# Designing a minibinder against an RraA family protein

The starting design is a 63-residue minibinder that meets its target, an RraA family protein, with three strands and a helix. All structures and binding effects described here come from computation, not measurement.

Starting design: MKELYELEIKIKKNPEYNDVTIYYAIKKDGKYVGFALAWGDLDDEEEVIKKAKEIAEEYIKKR

Target, possibly one domain of the protein: MRSLDAASINDALRKRGSVDESIKPIKQGDFVCGPAFTAKCCPGDMLTALKALDDISEGEVLVIDGGGITKFSLFGDLMAMQAKLKKVAGVVVDGAIRDVKSIRGEGLPVFCRGIVTKAGTATRLGEINVPIVCGGIIVNPETG

The predicted pose of the binder on its target:
Amino acid sequence: MRSLDAASINDALRKRGSVDESIKPIKQGDFVCGPAFTAKCCPGDMLTALKALDDISEGEVLVIDGGGITKFSLFGDLMAMQAKLKKVAGVVVDGAIRDVKSIRGEGLPVFCRGIVTKAGTATRLGEINVPIVCGGIIVNPETG
Amino acid sequence: MKELYELEIKIKKNPEYNDVTIYYAIKKDGKYVGFALAWGDLDDEEEVIKKAKEIAEEYIKKR
Repeated sequence: MRSLDAASINDALRKRGSVDESIKPIKQGDFVCGPAFTAKCCPGDMLTALKALDDISEGEVLVIDGGGITKFSLFGDLMAMQAKLKKVAGVVVDGAIRDVKSIRGEGLPVFCRGIVTKAGTATRLGEINVPIVCGGIIVNPETG
Repeated sequence: MKELYELEIKIKKNPEYNDVTIYYAIKKDGKYVGFALAWGDLDDEEEVIKKAKEIAEEYIKKR
């Protein structure tokens, strides 16, 4: 039996818009495919995403669990430049990003729930390469 | 000899925004080896699903 816990959480977040928007690409037609490298961020904080980007390998997909909260960005143009240089296959953010126009010009596939200019803090480390929730779906990191 | 890859698909429709996001988990021998994500117009749901499957299958072929 599956409870309605996800639906109840979605109702609580609905007034912020984060739950109502799909995770979608910043450039139409883009896709991501590769082993998942996950980052479970503390609310409003991007340190985990920064650490994950530092540790991620070529060909992997960075999947950032920002809890669907779109009040603070968890990814921006400097992080996109680093991801591109490391040949990351793509980035998926369950949350908000900034610098979309600049990132779009770099050609890195990026998916997000929303766009906001205010950056999150970078002071609290969450978890890396654990199962996370992204768009209401459990995403498991590459095992092995 | 047939390789045993499993595709776990989840389809997230959003009628309010008229779109759909397709999530694929790619497994081999019970291990997660890949993740794919595609998005499109809900009116084109079948085409979005087909695209996502092709992306995942191509990934599997290259492994």

Residues belong to the binder unless marked as the target's. The binder's third strand pairs with a target strand, with backbone hydrogen bonds from Phe35 to target Gly34 and from Leu37 to target Val32. Phe35 rests on target Ala36, Val61, Val63 and Val139, and Leu37 on target Val92 and Phe111. From the helix, Ile55 and Tyr59 cover target Phe31, Cys33, Gly34 and Pro35.

Each candidate is made from the incumbent, the best design so far, and its changes carry forward only if it takes that place.

## Lys12 to Gln, Tyr17 to Arg, Lys31 to Asn, Ile55 to Tyr

What do new polar groups and a helix aromatic bring?

The candidate comes out behind in the prediction. Loop residue Arg17 forms a salt bridge with target Glu21, and Gln12 bonds to the backbone of target Gly135. However, Tyr55 loses target Cys33, and Lys51 its hydrogen bond to target Gly29, suggesting a less well seated helix.

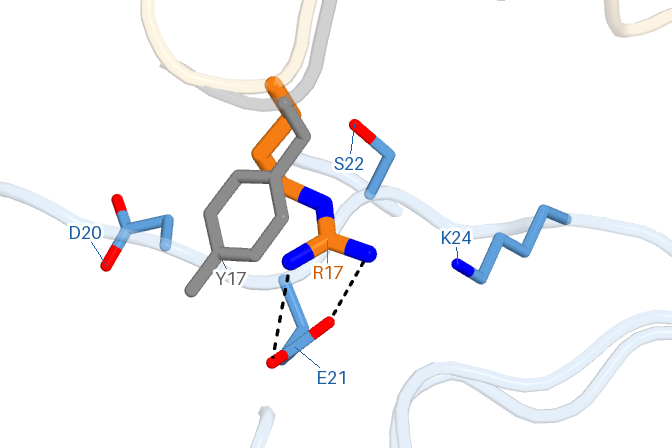
Tyr17 (gray) to Arg (orange), with target Asp20, Glu21 and Ser22 in blue. Throughout, dashed lines are the polar contacts of just the one model drawn; the text goes by what most predictions agree on, which may be fewer bonds.

## Tyr17 to His, Leu37 to Asn

Can the pairing strand take a small amide?

This pair is computed to be strongly unfavorable. Asn37 keeps the backbone bond but loses target Val92, while His17 only grazes target Glu21. Burying an amide against hydrophobic residues is a likely cost.

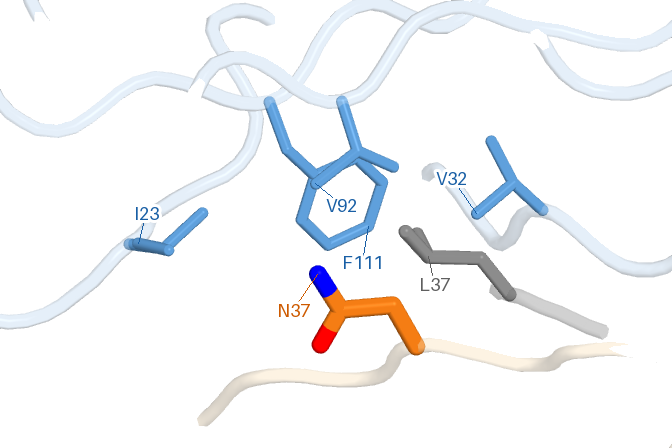
Leu37 to Asn, near target Val92 and Phe111.

## Leu37 to Phe, Tyr59 to Phe

How do two phenylalanines fare?

They are predicted to be harmful. Phe37 adds packing against target Ile23 and Val32, and Phe59 keeps tyrosine's contacts. On the second strand, though, Thr21 loses its bond to target Ile23 and Tyr23 leaves target Cys134, so the larger side chain at 37 may displace its neighbors.

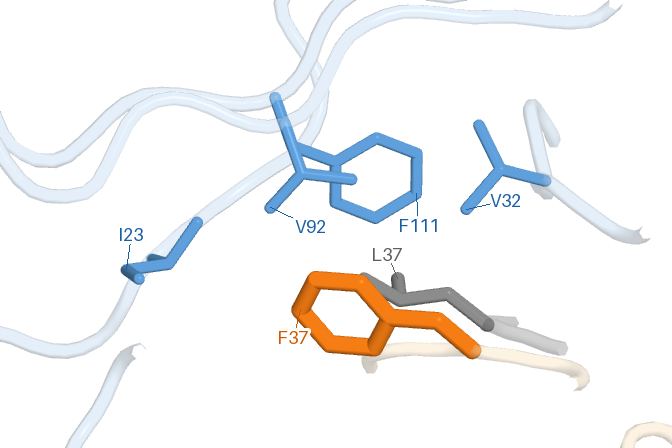
Leu37 to Phe, among target Ile23, Val32, Val92 and Phe111.

## Lys12 to Gln, Phe35 to Thr, Lys51 to Gln, Tyr59 to Arg

Can polar side chains stand in for two rings?

In the prediction, this candidate falls far behind. The short Thr35 no longer reaches target Val63 or Val139, Arg59 leaves target Gly34 and Pro35, and Gln51 lacks lysine's bond to target Gly29. Lost packing probably outweighs a new salt bridge from Asp19 to target Lys24.

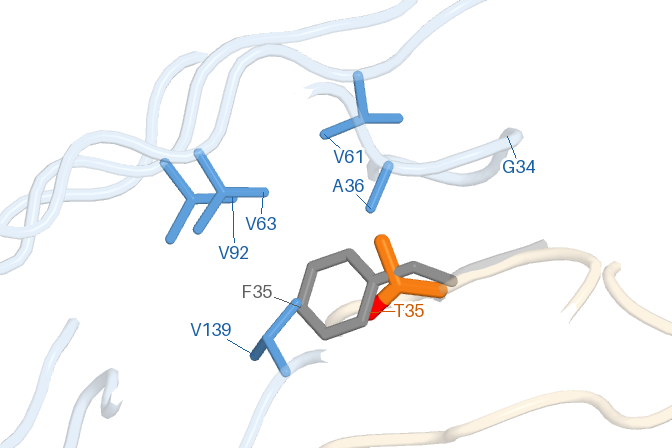
Phe35 to Thr, facing target Val61, Val63 and Val139.

## Asn14 to Gln, Thr21 to Ile, Val33 to Met, Gly34 to His

What if side chains grow on all three strands?

The result is computed to be very unfavorable, with no reliable placement on the target. Asn14 bonds to target Asp20 and Ser22 in the incumbent, and a longer amide may miss them. Histidine may also crowd target Gly34 and Pro35.

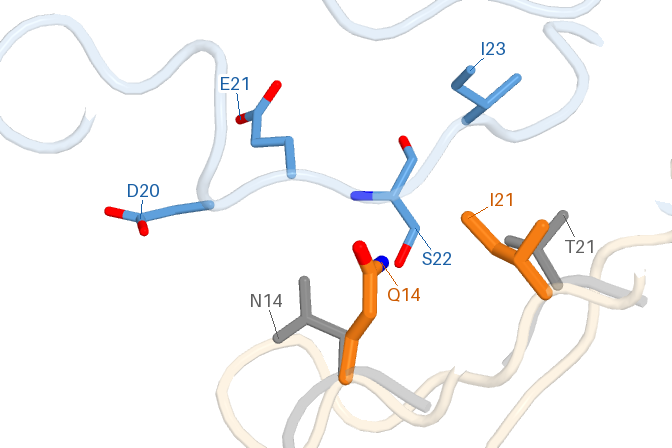
Asn14 to Gln and Thr21 to Ile, overlaid on the incumbent's pose beside target Asp20 through Ile23.

## Gly34 to Pro, Leu37 to Val

Does a more constrained third strand suit the target?

These changes are predicted to be very harmful, leaving the binding mode uncertain. Proline lacks a backbone NH and may distort the pairing strand, while valine has less reach toward target Val92 and Phe111.

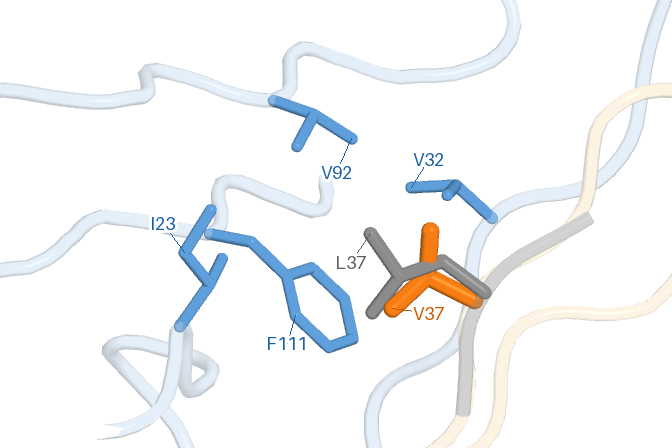
Leu37 to Val, near target Val92 and Phe111.

## Lys12 to Tyr, Tyr17 to Leu, Gly34 to Ala, Ile55 to Met

What comes of four largely nonpolar replacements?

They are predicted to be harmless but no real help, so the starting design stays. Ala34 settles against target Gly34 and Pro35, and Tyr12 adds target Gly136. Met55 loses target Cys33, and hydrogen bonds to target Asp20 and Ile23 disappear, plausibly cancelling the gains.

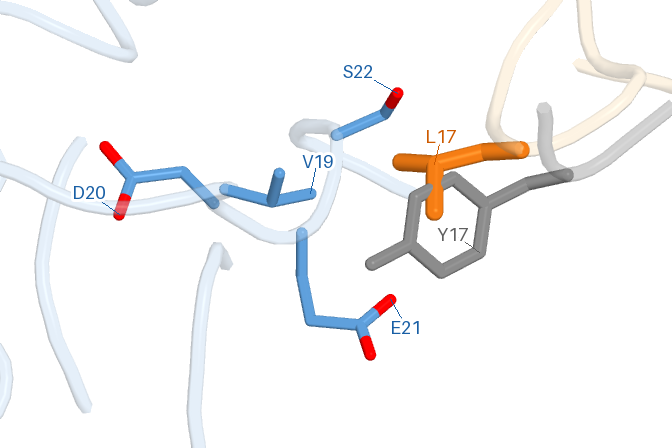
Tyr17 to Leu, beside target Glu21.

## Ala36 to Tyr, Tyr59 to Glu

How about a ring on the strand and an acid on the helix?

The candidate comes out far behind in the prediction and cannot be placed with confidence. Ala36 and Tyr59 both touch target Cys33 in the incumbent. Tyrosine may overfill alanine's space, and glutamate would bring charge to a nonpolar surface.

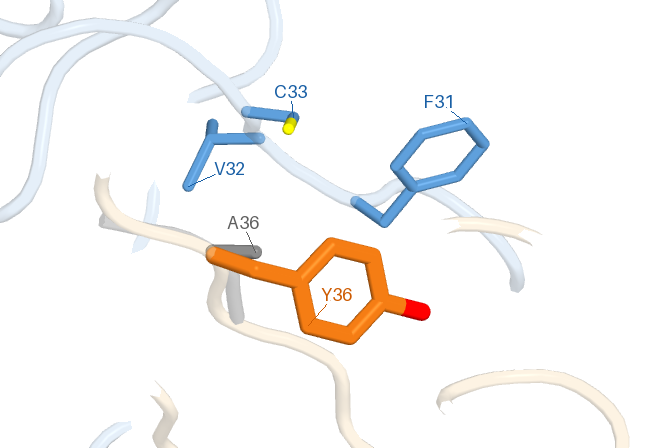
Ala36 to Tyr, beside target Phe31, Val32 and Cys33.

## Tyr32 to His, Leu37 to Asn

Does asparagine behave differently with another partner change?

This pair too is computed to be strongly unfavorable. His32 retains the bond to target Asn140 and one of two to target Thr143. Asn37 again loses target Val92, strengthening the inference that this position needs a hydrophobic side chain.

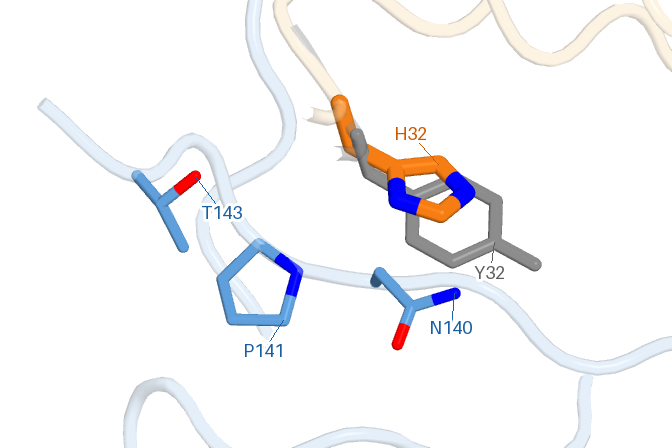
Tyr32 to His, near target Asn140 and Thr143.

## Asn14 to Leu, Asp19 to Ser, Gly34 to Lys, Leu37 to Met

What happens when two polar residues change and the third strand gains flexible side chains?

The combination is predicted to be very harmful, and no dependable pose emerges. Asn14 and Asp19 both bond to target Ser22 in the incumbent, which leucine's side chain cannot do. Lys34 may crowd the strand pairing, and methionine's own effect is hidden.

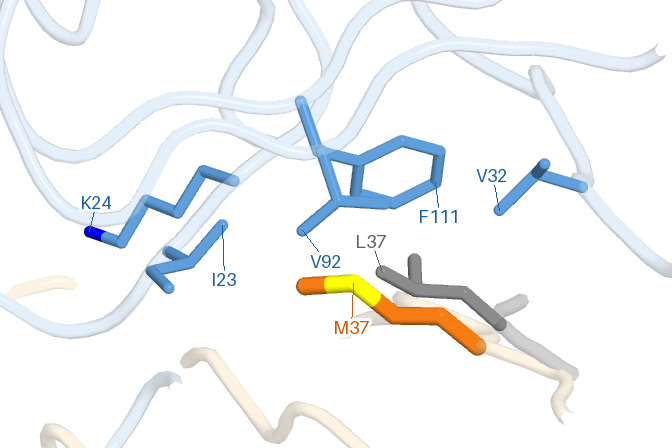
Leu37 to Met, among target Ile23, Val92 and Phe111.

## Ala25 to Phe, Leu37 to Met

And methionine together with a ring on the second strand?

This candidate comes out ahead in the prediction and becomes the incumbent. Where alanine makes no lasting contact, Phe25 reaches target Ile137 and Val139. Met37 keeps leucine's contacts and adds target Ile23, although Thr21 loses its bond to that residue. Wider hydrophobic coverage probably explains the gain, but neither change is tested alone.

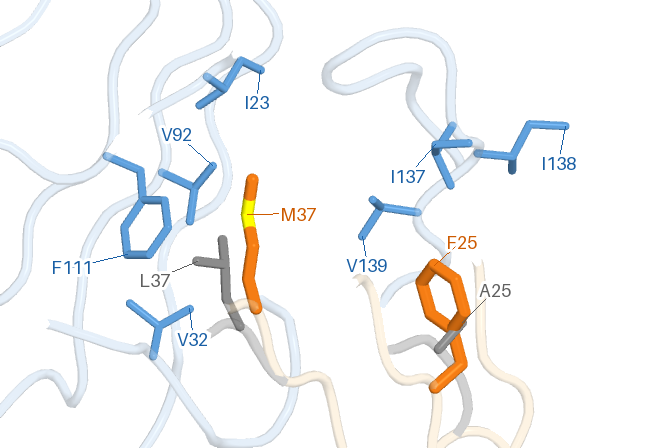
Leu37 to Met and Ala25 to Phe, with target Ile23, Phe111, Ile137 and Val139.

## Val33 to Asp, Ala36 to Lys

Can the pairing strand carry two more charges?

Against the new incumbent, they are computed to be very unfavorable, with no trustworthy pose. Val33 only brushes the target, but Ala36 lies against target Cys33, where a long, charged lysine may not fit.

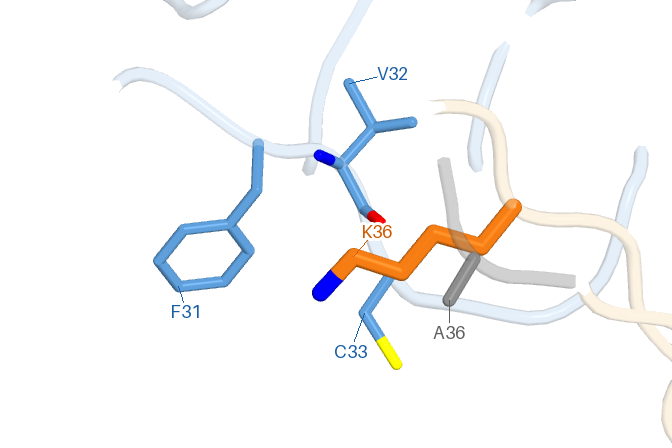
Ala36 to Lys, overlaid on the incumbent's pose beside target Phe31 and Cys33.

## Lys10 to Glu, Phe25 to Tyr, Phe35 to Ile, Tyr59 to Leu

What follows from reversing a charge and replacing three aromatics?

The candidate lands far behind in the prediction, its position unresolved. Ile35 and Leu59 may cover less of the target than the rings do. Glu10 and Tyr25 would put an acid and a hydroxyl near nonpolar target Ile137.

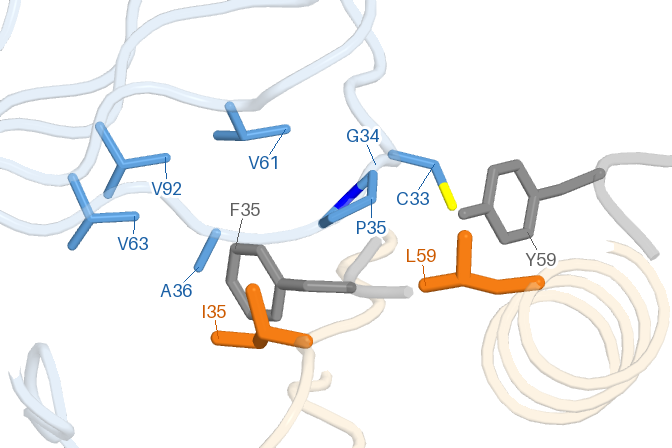
Phe35 to Ile and Tyr59 to Leu, with target Cys33, Pro35, Val61 and Val63.

## Asn14 to Asp, Tyr23 to Ala, Phe35 to Trp, Ile55 to Val

Can bulk be redistributed across the interface?

This arrangement is predicted to be very harmful and yields no convincing complex. Tryptophan may be too large beside target Val61 and Val63, while alanine cannot reproduce Tyr23's packing on target Cys134 and Ile137.

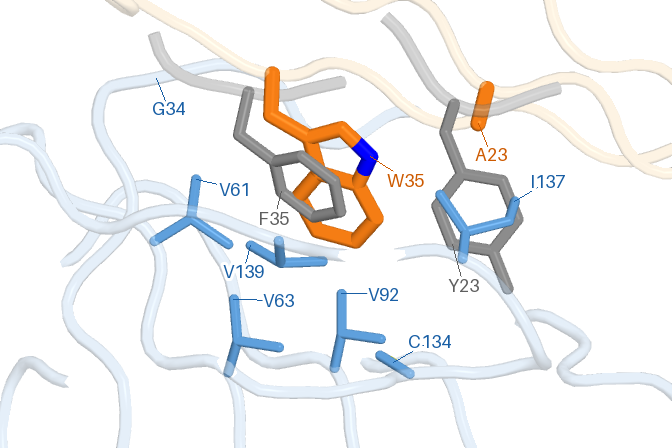
Phe35 to Trp and Tyr23 to Ala, with target Val61, Val63, Cys134 and Ile137.

## Thr21 to Ala, Tyr23 to Lys, Phe35 to Lys, Tyr59 to Arg

How does the target receive three positive charges?

The set is computed to be highly unfavorable, and its pose is uncertain. All three replaced rings lie on largely nonpolar surface. Lys35 in particular would probably have to shed water among the target's valines with no compensating charge.

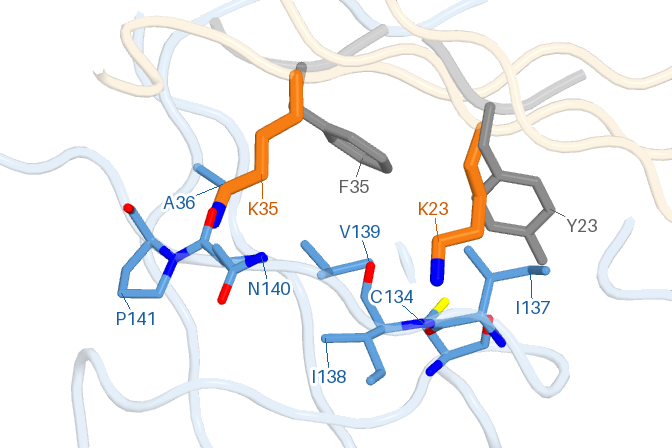
Phe35 to Lys and Tyr23 to Lys, overlaid on the incumbent's pose near target Ala36, Ile137 and Val139.

## Lys12 to His, Tyr23 to His, Tyr32 to Met, Val33 to Ala

What do two histidines and a slimmer third strand do?

Together they are predicted to be very harmful, giving no credible placement. In the incumbent, Lys12, Tyr23 and Tyr32 bond to target Gly135, Cys134 and Asn140 respectively. Disturbing all three may loosen that side of the interface.

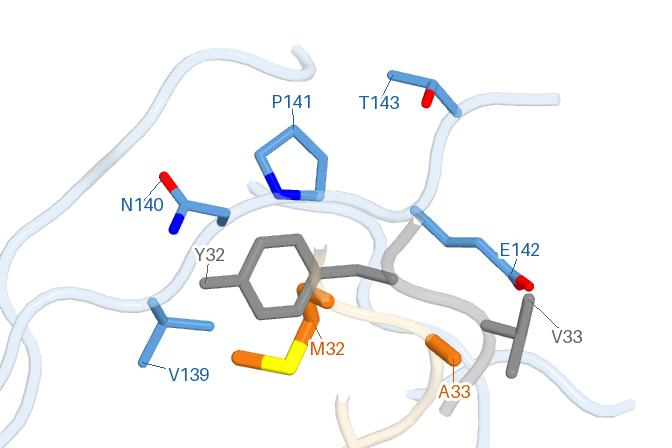
Tyr32 to Met and Val33 to Ala, near target Asn140, Glu142 and Thr143.

## Tyr23 to Asp, Ala38 to Gly, Lys51 to Leu, Tyr59 to Phe

How do an acid, a glycine and a less polar helix combine?

The prediction puts them far behind, without a settled pose. Asp23 would bring charge toward target Cys134 and Ile137, and Leu51 lacks an amine to bond with target Gly29. Glycine may also destabilize the third strand.

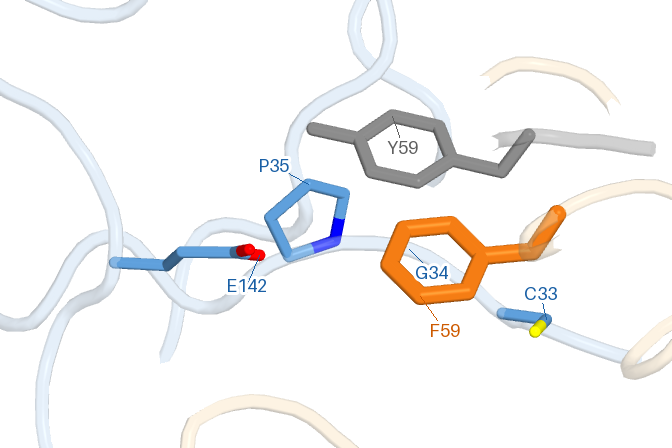
Tyr59 to Phe, beside target Cys33, Gly34 and Pro35.

## Asp19 to Ile, Tyr32 to Pro

Can nonpolar residues serve at these two strand positions?

The pair is computed to be strongly unfavorable. Ile19 touches target Ser22 without bonding to it, and Pro32 loses the hydrogen bonds to target Asn140 and Thr143. Asn14 also releases target Asp20 and Ser22, so both edges of the interface appear to weaken.

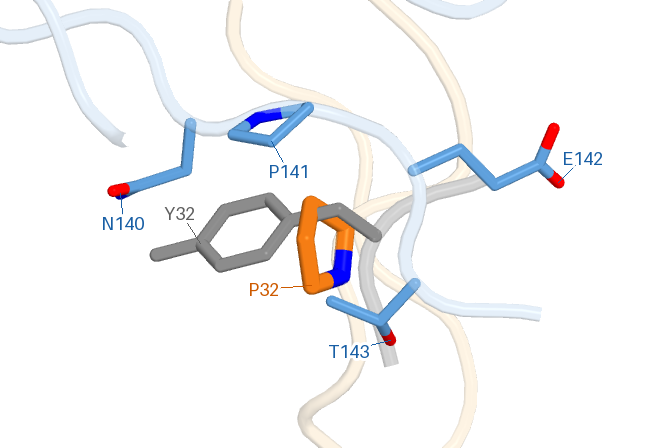
Tyr32 to Pro, near target Asn140 and Thr143.

## Glu6 to Ser, Tyr23 to Val, Tyr32 to Asp, Trp39 to Phe

What if four side chains shrink?

The changes are predicted to be helpful, and this candidate becomes the incumbent. Asp32 keeps a bond to target Asn140 but none to target Thr143, and Phe39 still covers target Lys24 and Pro25. Val23 only skims target Ile137, and Ser6 makes no lasting contact.

Phe35 and Met37 now both press on target Val32, giving up target Val139 and Ile23. The paired strands may sit more snugly, but the contacts do not clearly explain the gain.

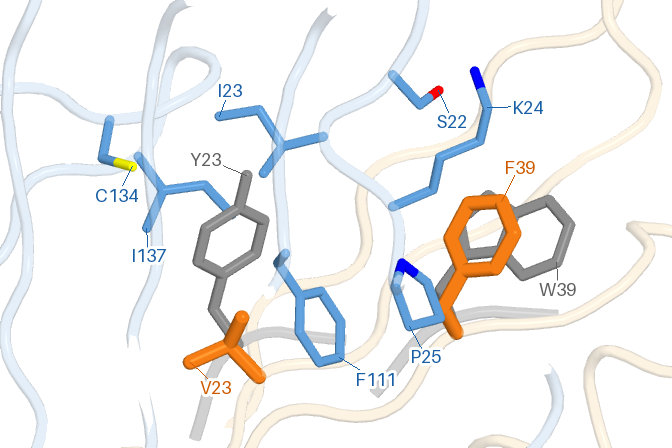
Trp39 to Phe and Tyr23 to Val, with target Lys24, Pro25, Cys134 and Ile137.

## Which design leads overall?

The last candidate is predicted to be the best, and its modelled interface is confident. It carries Glu6 to Ser, Tyr23 to Val, Ala25 to Phe, Tyr32 to Asp, Leu37 to Met and Trp39 to Phe.

Final design: MKELYSLEIKIKKNPEYNDVTIVYFIKKDGKDVGFAMAFGDLDDEEEVIKKAKEIAEEYIKKR

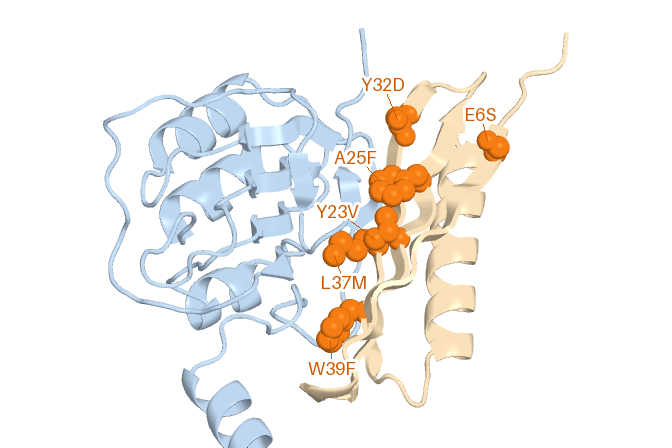
The final complex, with the target pale blue, the binder pale orange and the changed side chains as orange spheres.

## What does this target want from a binder?

The predictions favor a strand paired with target Val32 and Gly34 and surrounded by well-sized hydrophobic side chains. Phe35 covers target Val61 and Val63, Met37 or Leu37 meets target Val92 and Phe111, and Phe25 reaches target Ile137 and Val139. A small Ala36 joins Ile55 and Tyr59 around target Cys33, and an aromatic at 39 lies on target Lys24 and Pro25.

At the edges, they favor hydrogen bonds from Asn14 and Asp19 to target Ser22, from position 32 to target Asn140, and from Lys51 to target Gly29. The final model also has a salt bridge from Glu16 to target Arg14.

They disfavor candidates that replace Phe35, put an amide or ring at 37, enlarge Ala36 or place proline in the pairing strand. Because every candidate combines changes, these preferences for single positions remain inferences.